# Side-chain replacements in a minibinder against CbiX

The target was the bacterial cobalamin biosynthesis protein CbiX, or possibly one domain of it: MQAFLLIDHGSRRKEANALLNDVVSQVKARIGEGAIVEPAHMEIAEPTIAQGFARCVEQGASIIVAHPFMLAPGRHVREDLPRLVAEAAESHQGVRFVLAGPLGTHHGVIDAVVERCGSALAAAQD

The starting design was a 90-residue minibinder: MKEKEINVKISIFVEPEDDDSEDYAFVYLKNKMTKEEIREIISKKTVEEMLEYLEKNMPYFFYQAKNEKLKEKAFKKFKKKLKKVLKKNE

The two are predicted to dock like this:
Amino acid sequence: MQAFLLIDHGSRRKEANALLNDVVSQVKARIGEGAIVEPAHMEIAEPTIAQGFARCVEQGASIIVAHPFMLAPGRHVREDLPRLVAEAAESHQGVRFVLAGPLGTHHGVIDAVVERCGSALAAAQD
Amino acid sequence: MKEKEINVKISIFVEPEDDDSEDYAFVYLKNKMTKEEIREIISKKTVEEMLEYLEKNMPYFFYQAKNEKLKEKAFKKFKKKLKKVLKKNE
Repeated sequence: MQAFLLIDHGSRRKEANALLNDVVSQVKARIGEGAIVEPAHMEIAEPTIAQGFARCVEQGASIIVAHPFMLAPGRHVREDLPRLVAEAAESHQGVRFVLAGPLGTHHGVIDAVVERCGSALAAAQD
Repeated sequence: MKEKEINVKISIFVEPEDDDSEDYAFVYLKNKMTKEEIREIISKKTVEEMLEYLEKNMPYFFYQAKNEKLKEKAFKKFKKKLKKVLKKNE
């Protein structure tokens, strides 16, 4: 049973953290019934990476894909995130994890940029 | 003479220096180990032999590497850190 753990930086602003919950909900809907998708924050906010990892395991995950939901994480994030996921895995023998890449310049991100700019231009020309 | 265990925690992350790749390598080990176990790992001649031993014997060993060059670099650093641990406990 596989799970996706979607990880952002975390924020003191609840609205910023709620965005990740919305992303999780939309990813679940895209995958379909029985999908295991959980949010986690590196810092500041709950659920932490350890808590999110544990929630995936509680739902029956045996392999967890940890994804940094970030465009271009800095070096400290890129170094810390794998370590934090590995530390979380220590409490769950037999559960494996895989580190996915960030959003970066994925074609979906580029498509969103083109659409957003186009919509704004269209609105301004009215 | 009793075999004393050493607390080992190593986390290695390496990337290419240019920005055109999302490639990286990550190596993590957290384990209580004897000097003999550390020497066993250090004695391996290839990364593949080192991985075989670590995956079989170390429950908190994790790694991921996107290409062979980064894997070799990460495990070279990993081996150096183990040698330092061994020297500090001689």

The site on CbiX combined a helical surface, from Arg75 to Glu90, with a neighbouring strand carrying Phe97, Val98 and Leu99. The helical part mixed charged side chains with the nonpolar Pro82, Ala86 and Ala89, and the binder faced it with three strands and their loops.

Every structure here, and every gain, loss or tie, was computed rather than measured. Each mutant was made from and compared with the incumbent, the best design up to that point.

## Tyrosine in place of Phe62

Phe62, on the binder's third strand, rested against target Ala86, Ala89 and Phe97. Tyrosine there left predicted binding about the same, so the starting design remained the incumbent. The new ring kept the same partners, suggesting that the added hydroxyl found room but contributed little.

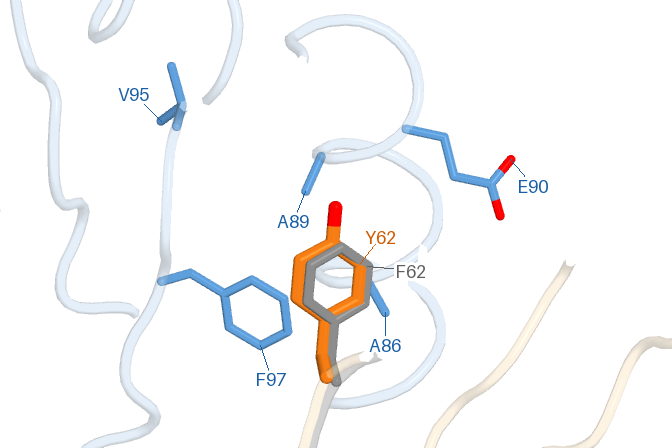
Tyrosine (orange) in place of binder Phe62 (gray), with target residues including Ala86, Ala89 and Phe97 in blue. Dashes in these pictures mark polar contacts in a single prediction; only those that persist from model to model count as bonds in the text.

## Tyrosine in place of Phe26

On the second strand, binder Phe26 touched target Pro82, Arg83, Ala86 and Leu99. The tyrosine mutant was a poorer predicted binder and was dropped. It could not be placed reliably on the target, though one possibility is that these largely nonpolar surroundings accommodated a hydroxyl badly.

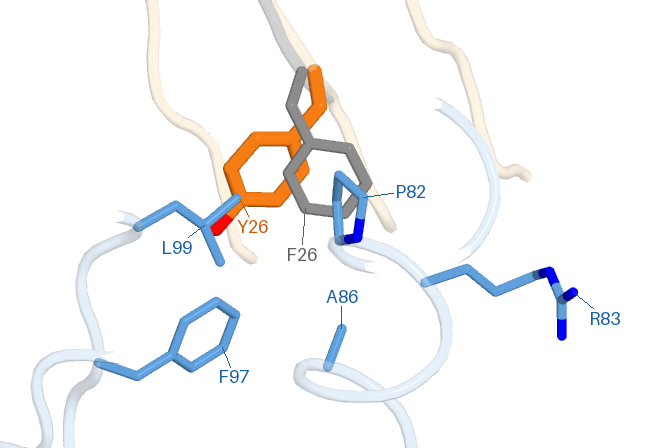
Tyrosine in place of binder Phe26, with target Pro82, Arg83, Ala86, Phe97 and Leu99.

## Aspartate in place of Glu15

Glu15, in a binder loop, lay against target Arg78 and formed a salt bridge with it. Shortening it to aspartate made no appreciable difference to predicted binding, and glutamate stayed. Both the packing and the salt bridge survived, so the pairing apparently tolerated a shorter reach.

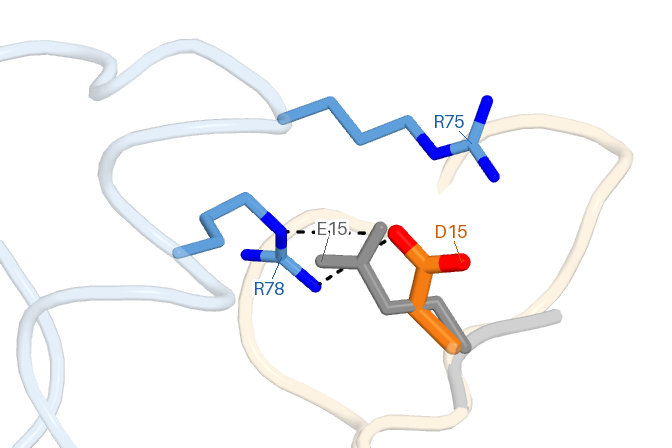
Aspartate in place of binder Glu15, beside target Arg75 and Arg78.

## Arginine in place of Phe13

The binder's first strand laid Phe13 across target Arg78, Glu79 and Pro82. Arginine here was predicted to impair binding and was not kept. Its contacts were uncertain, but losing the ring and bringing a positive charge near target Arg78 could both have hurt.

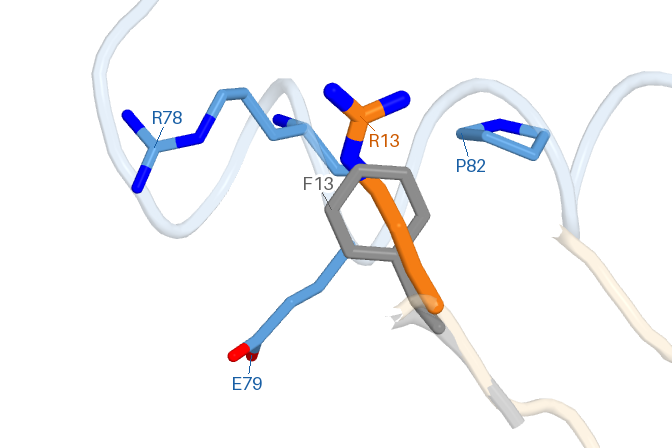
Arginine in place of binder Phe13, with target Arg78, Glu79 and Pro82.

## Aspartate in place of Phe26

This replacement put a short, charged side chain where binder Phe26 had met target Pro82, Arg83, Ala86 and Leu99. The result was a far poorer predicted binder, and the incumbent stood. No dependable arrangement emerged. A carboxylate is costly to pull out of water, and it probably filled little of the ring's space.

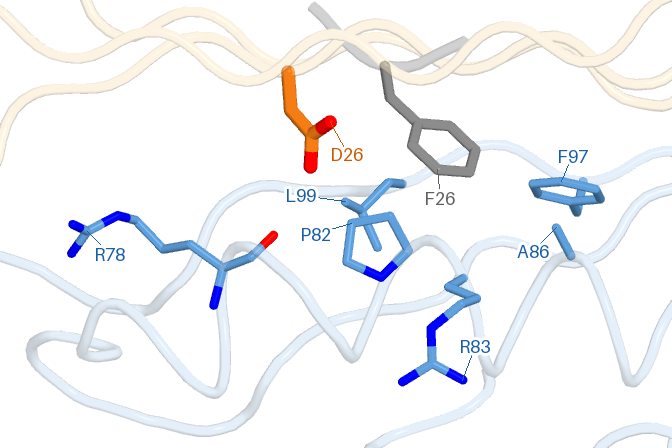
Aspartate in place of binder Phe26, near target Pro82, Arg83, Ala86 and Leu99.

## Isoleucine in place of Lys66

Binder Lys66 sat in a loop without any persistent contact with the target. With isoleucine there, predicted binding was essentially unchanged, and lysine was retained. Isoleucine found no steady partner either, which probably explains why trading a charge for a hydrocarbon mattered so little.

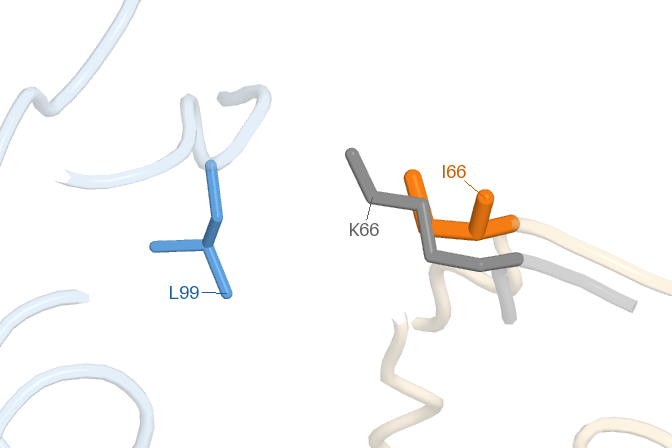
Isoleucine in place of binder Lys66, shown with target Leu99.

## Arginine in place of Tyr60

Tyr60, in a binder loop, leaned on target Glu90 and hydrogen-bonded to its backbone. The arginine mutant was a comparable predicted binder and did not displace the incumbent. Arginine still touched Glu90, but without the hydrogen bond or a salt bridge, and binder Tyr28 lost contact with target Glu87. That backbone bond therefore seemed dispensable.

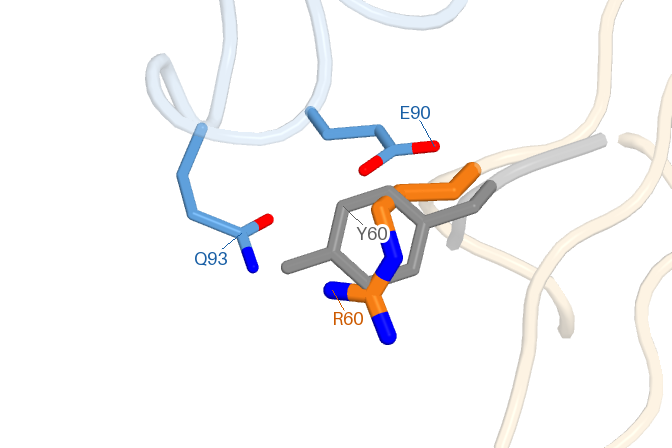
Arginine in place of binder Tyr60, beside target Glu90 and Gln93.

## Glutamine in place of Glu15

Glutamine removed the charge with which binder Glu15 had paired with target Arg78. Predicted binding held roughly level, and the replacement was not carried forward. The amide lay against Arg78 and hydrogen-bonded to it, while binder Tyr60 lost its bond to the backbone of target Glu90. A neutral polar partner appeared to serve Arg78 about as well as an acid.

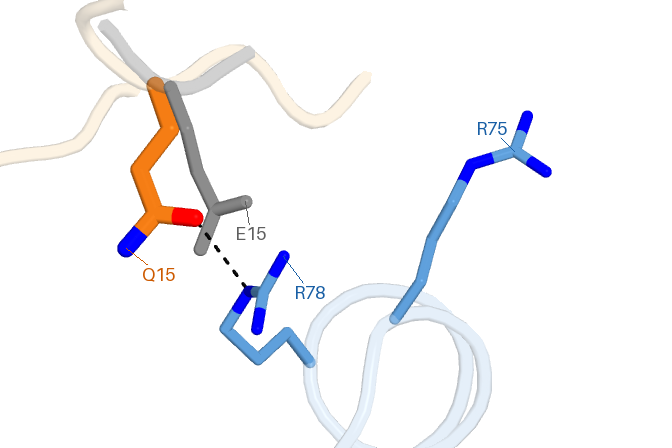
Glutamine in place of binder Glu15, with target Arg75 and Arg78.

## Phenylalanine in place of Ser11

Ser11, on the binder's first strand, touched only target Arg83. Phenylalanine was predicted to improve binding, and this mutant became the incumbent.

The ring reached target Glu79 and Pro82 as well as Arg83, and binder Pro59 met target Gln93. Meanwhile, binder Tyr24 lost its hydrogen bond to the backbone of target Leu99, and binder Phe26 lost contact with target Arg83 and Ala86. Covering more of the helical surface probably outweighed those losses.

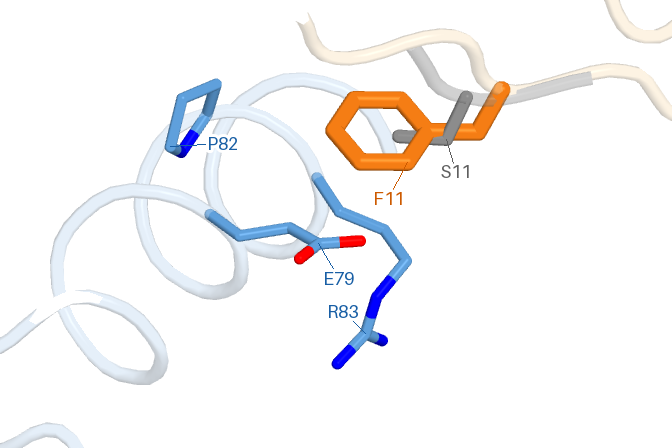
Phenylalanine in place of binder Ser11, with target Glu79, Pro82 and Arg83.

## Isoleucine in place of Gln64

From the third strand, binder Gln64 contacted target Leu99 and hydrogen-bonded to its backbone. Isoleucine was predicted to impair binding severely and was rejected. The modelled complex was too uncertain to interpret, but a hydrocarbon side chain cannot make that bond and may have left a target backbone group without a partner.

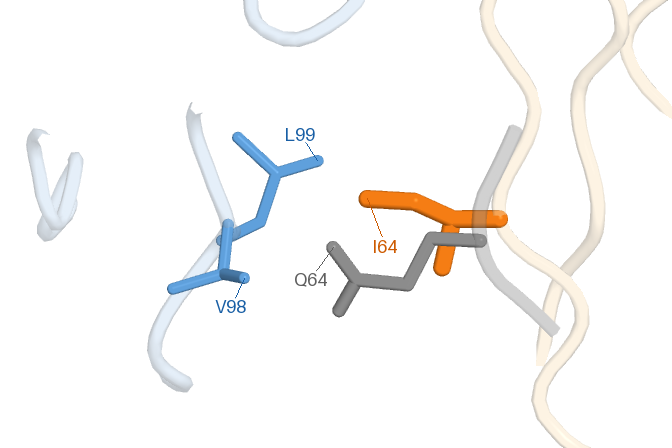
Isoleucine in place of binder Gln64, beside target Val98 and Leu99.

## Asparagine in place of Tyr60

Binder Tyr60 still lay against target Glu90 and bonded to its backbone. Asparagine gave a better predicted binder and joined Phe11 in the incumbent. It stayed against Glu90 without the hydrogen bond. Binder Lys9 also lost its salt bridge to target Glu87, and binder Pro59 left target Gln93. These contacts did not explain the gain, although asparagine may have suited the loop's shape.

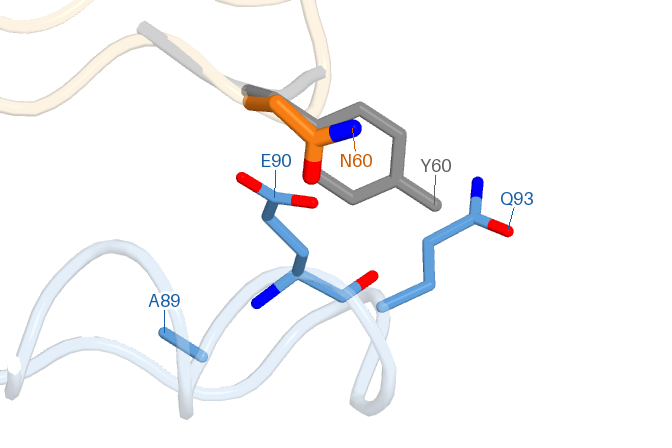
Asparagine in place of binder Tyr60, with target Ala89, Glu90 and Gln93.

## Histidine in place of Phe62

Histidine brought a smaller, more polar ring to the spot where binder Phe62 covered target Ala86, Ala89 and Phe97. This was a poorer predicted binder, so phenylalanine stayed. The Ala89 contact disappeared, although binder Lys9 and Pro59 regained target Glu87 and Gln93, respectively. The nonpolar patch probably favored a larger, greasier ring.

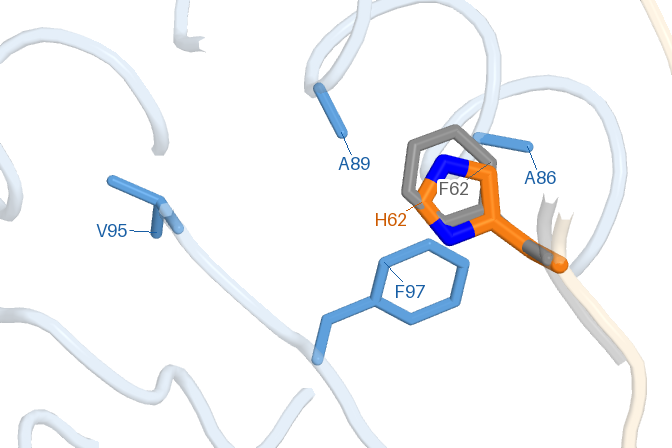
Histidine in place of binder Phe62, with target Ala86, Ala89, Val95 and Phe97.

## Methionine in place of Phe26

In the incumbent, binder Phe26 sat among target Pro82, Phe97 and Leu99. Methionine made a much poorer predicted binder and was discarded. It kept Phe97 and Leu99 but missed Pro82. Binder Lys9 recovered its salt bridge to target Glu87, and binder Tyr24 its bond to the Leu99 backbone, but neither seemed to compensate for a ring spanning helix and strand.

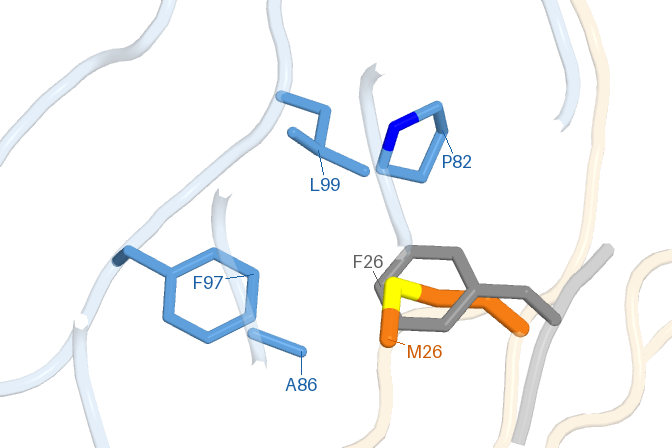
Methionine in place of binder Phe26, with target Pro82, Ala86, Phe97 and Leu99.

## Isoleucine in place of Phe62

Here a branched aliphatic side chain replaced the binder ring that lay on target Ala86, Ala89 and Phe97. The change was predicted to impair binding greatly, and Phe62 remained. The mutant had no trustworthy placement. Taken with tyrosine and histidine, it suggested that the patch needed a flat, six-membered ring, with hydrophobicity alone insufficient.

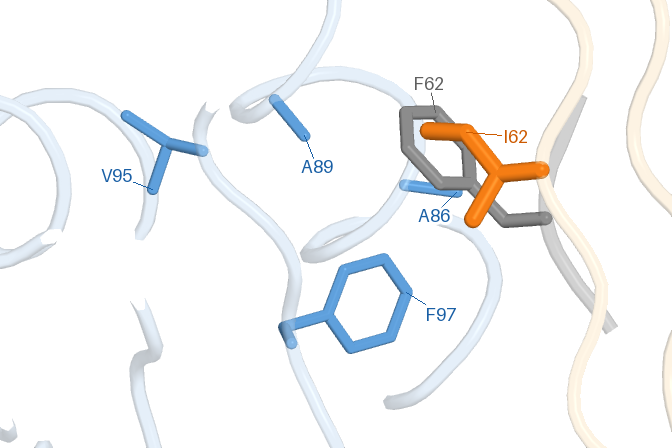
Isoleucine in place of binder Phe62, near target Ala86, Ala89, Val95 and Phe97.

## Lysine in place of Tyr28

Tyr28, on the binder's second strand, lay across target Ala86, Glu87 and Glu90 and hydrogen-bonded to Glu90. The lysine mutant was a far poorer predicted binder and was set aside. Its position on the target remained unclear. Any attraction to the nearby glutamates apparently failed to replace the ring's packing and the hydroxyl's bond.

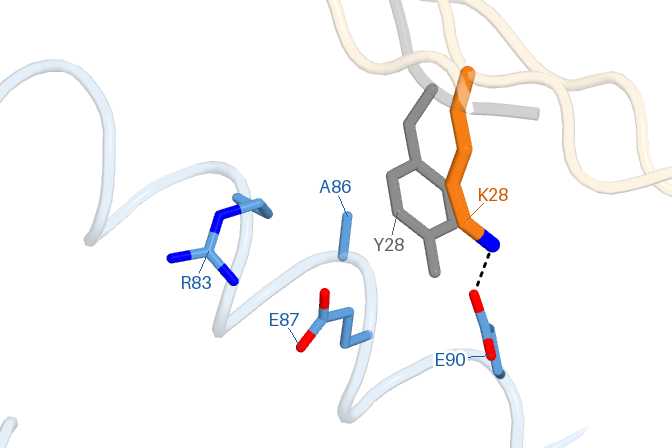
Lysine in place of binder Tyr28, with target Arg83, Ala86, Glu87 and Glu90.

## Isoleucine in place of Phe26

Isoleucine took the position from which binder Phe26 reached target Pro82, Phe97 and Leu99. It was predicted to impair binding sharply, leaving the incumbent unchanged.

Like methionine, it held the target strand but lost Pro82. Binder Phe11 and Phe13 also lost target Glu79, and Phe13 lost target Arg78. Binder Glu22 met target Gly101, and the binder's Lys9 salt bridge and Tyr24 hydrogen bond returned. With tyrosine and aspartate also disfavored, the position seemed to need both the shape and the nonpolar character of phenylalanine.

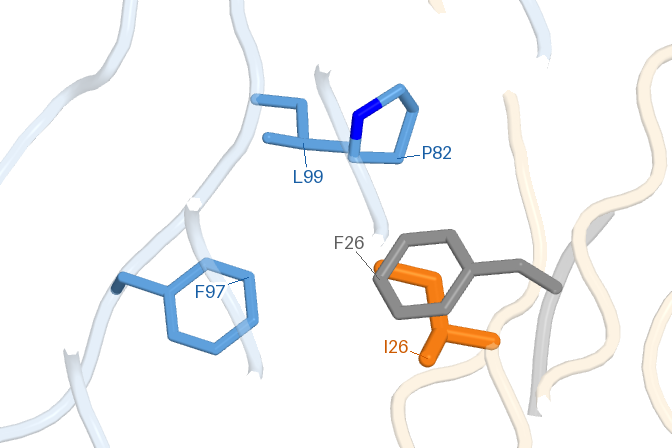
Isoleucine in place of binder Phe26, with target Pro82, Phe97 and Leu99.

## Leucine in place of Phe11

Binder Phe11 covered target Glu79, Pro82 and Arg83. Leucine yielded a poorer predicted binder and was not adopted. Like the original serine, it touched only Arg83, which suggested that the ring's broader reach was what mattered. Elsewhere, binder Tyr28 lost its packing against target Glu90, while binder Lys9 paired again with target Glu87.

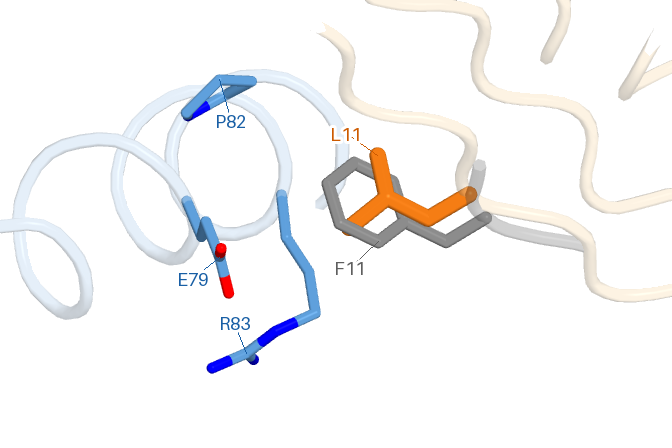
Leucine in place of binder Phe11, beside target Glu79, Pro82 and Arg83.

## Phenylalanine in place of Tyr24

Tyr24, in a binder loop, rested on target Leu99 but no longer bonded to its backbone in the incumbent. Phenylalanine was predicted to improve binding and was carried forward. The ring kept the same partner, so the contacts offered no clear explanation. Shedding an unpaired hydroxyl beside a nonpolar residue may have helped.

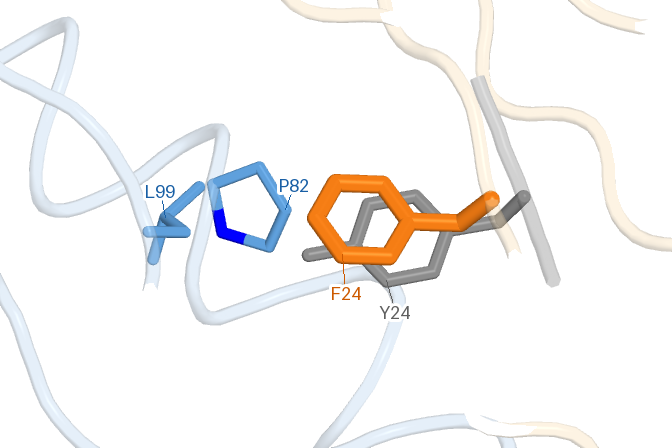
Phenylalanine in place of binder Tyr24, with target Pro82 and Leu99.

## The resulting design and what the site favored

The best design carried phenylalanine in place of Ser11, asparagine in place of Tyr60 and phenylalanine in place of Tyr24. It was a far better predicted binder than the start, and its interface was modelled with confidence.

Its sequence was: MKEKEINVKIFIFVEPEDDDSEDFAFVYLKNKMTKEEIREIISKKTVEEMLEYLEKNMPNFFYQAKNEKLKEKAFKKFKKKLKKVLKKNE

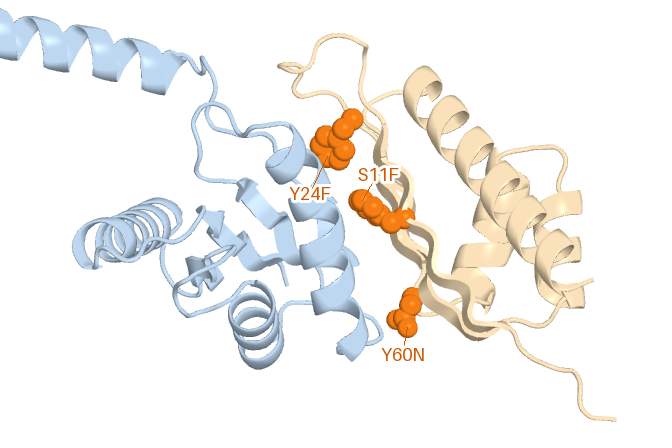
The whole complex, with the target pale blue, the binder pale orange, and binder Phe11, Phe24 and Asn60 as orange spheres.

The predictions favored an aromatic binder face spanning the target's helical surface and strand. Binder Phe11 and Phe13 covered target Glu79 and Pro82, while binder Phe26 linked target Pro82 to Phe97 and Leu99 and tolerated none of the replacements tried. Binder position 62 accepted phenylalanine or tyrosine over target Ala86, Ala89 and Phe97, and position 24 preferred phenylalanine to tyrosine against target Leu99.

Among the binder's polar residues, the predictions favored keeping Tyr28 against target Glu90 and Gln64 against the backbone of target Leu99, though each was compared with only one alternative. The binder's loops were more forgiving: position 15 took glutamate, aspartate or glutamine, position 66 took lysine or isoleucine, and position 60 did best with asparagine.

The changes to avoid, by these predictions, were aliphatic or charged replacements for the binder's strand rings, a hydroxyl at 26, histidine at 62 and isoleucine at 64. Regained salt bridges and hydrogen bonds elsewhere did not rescue predicted binding when the central aromatic packing suffered.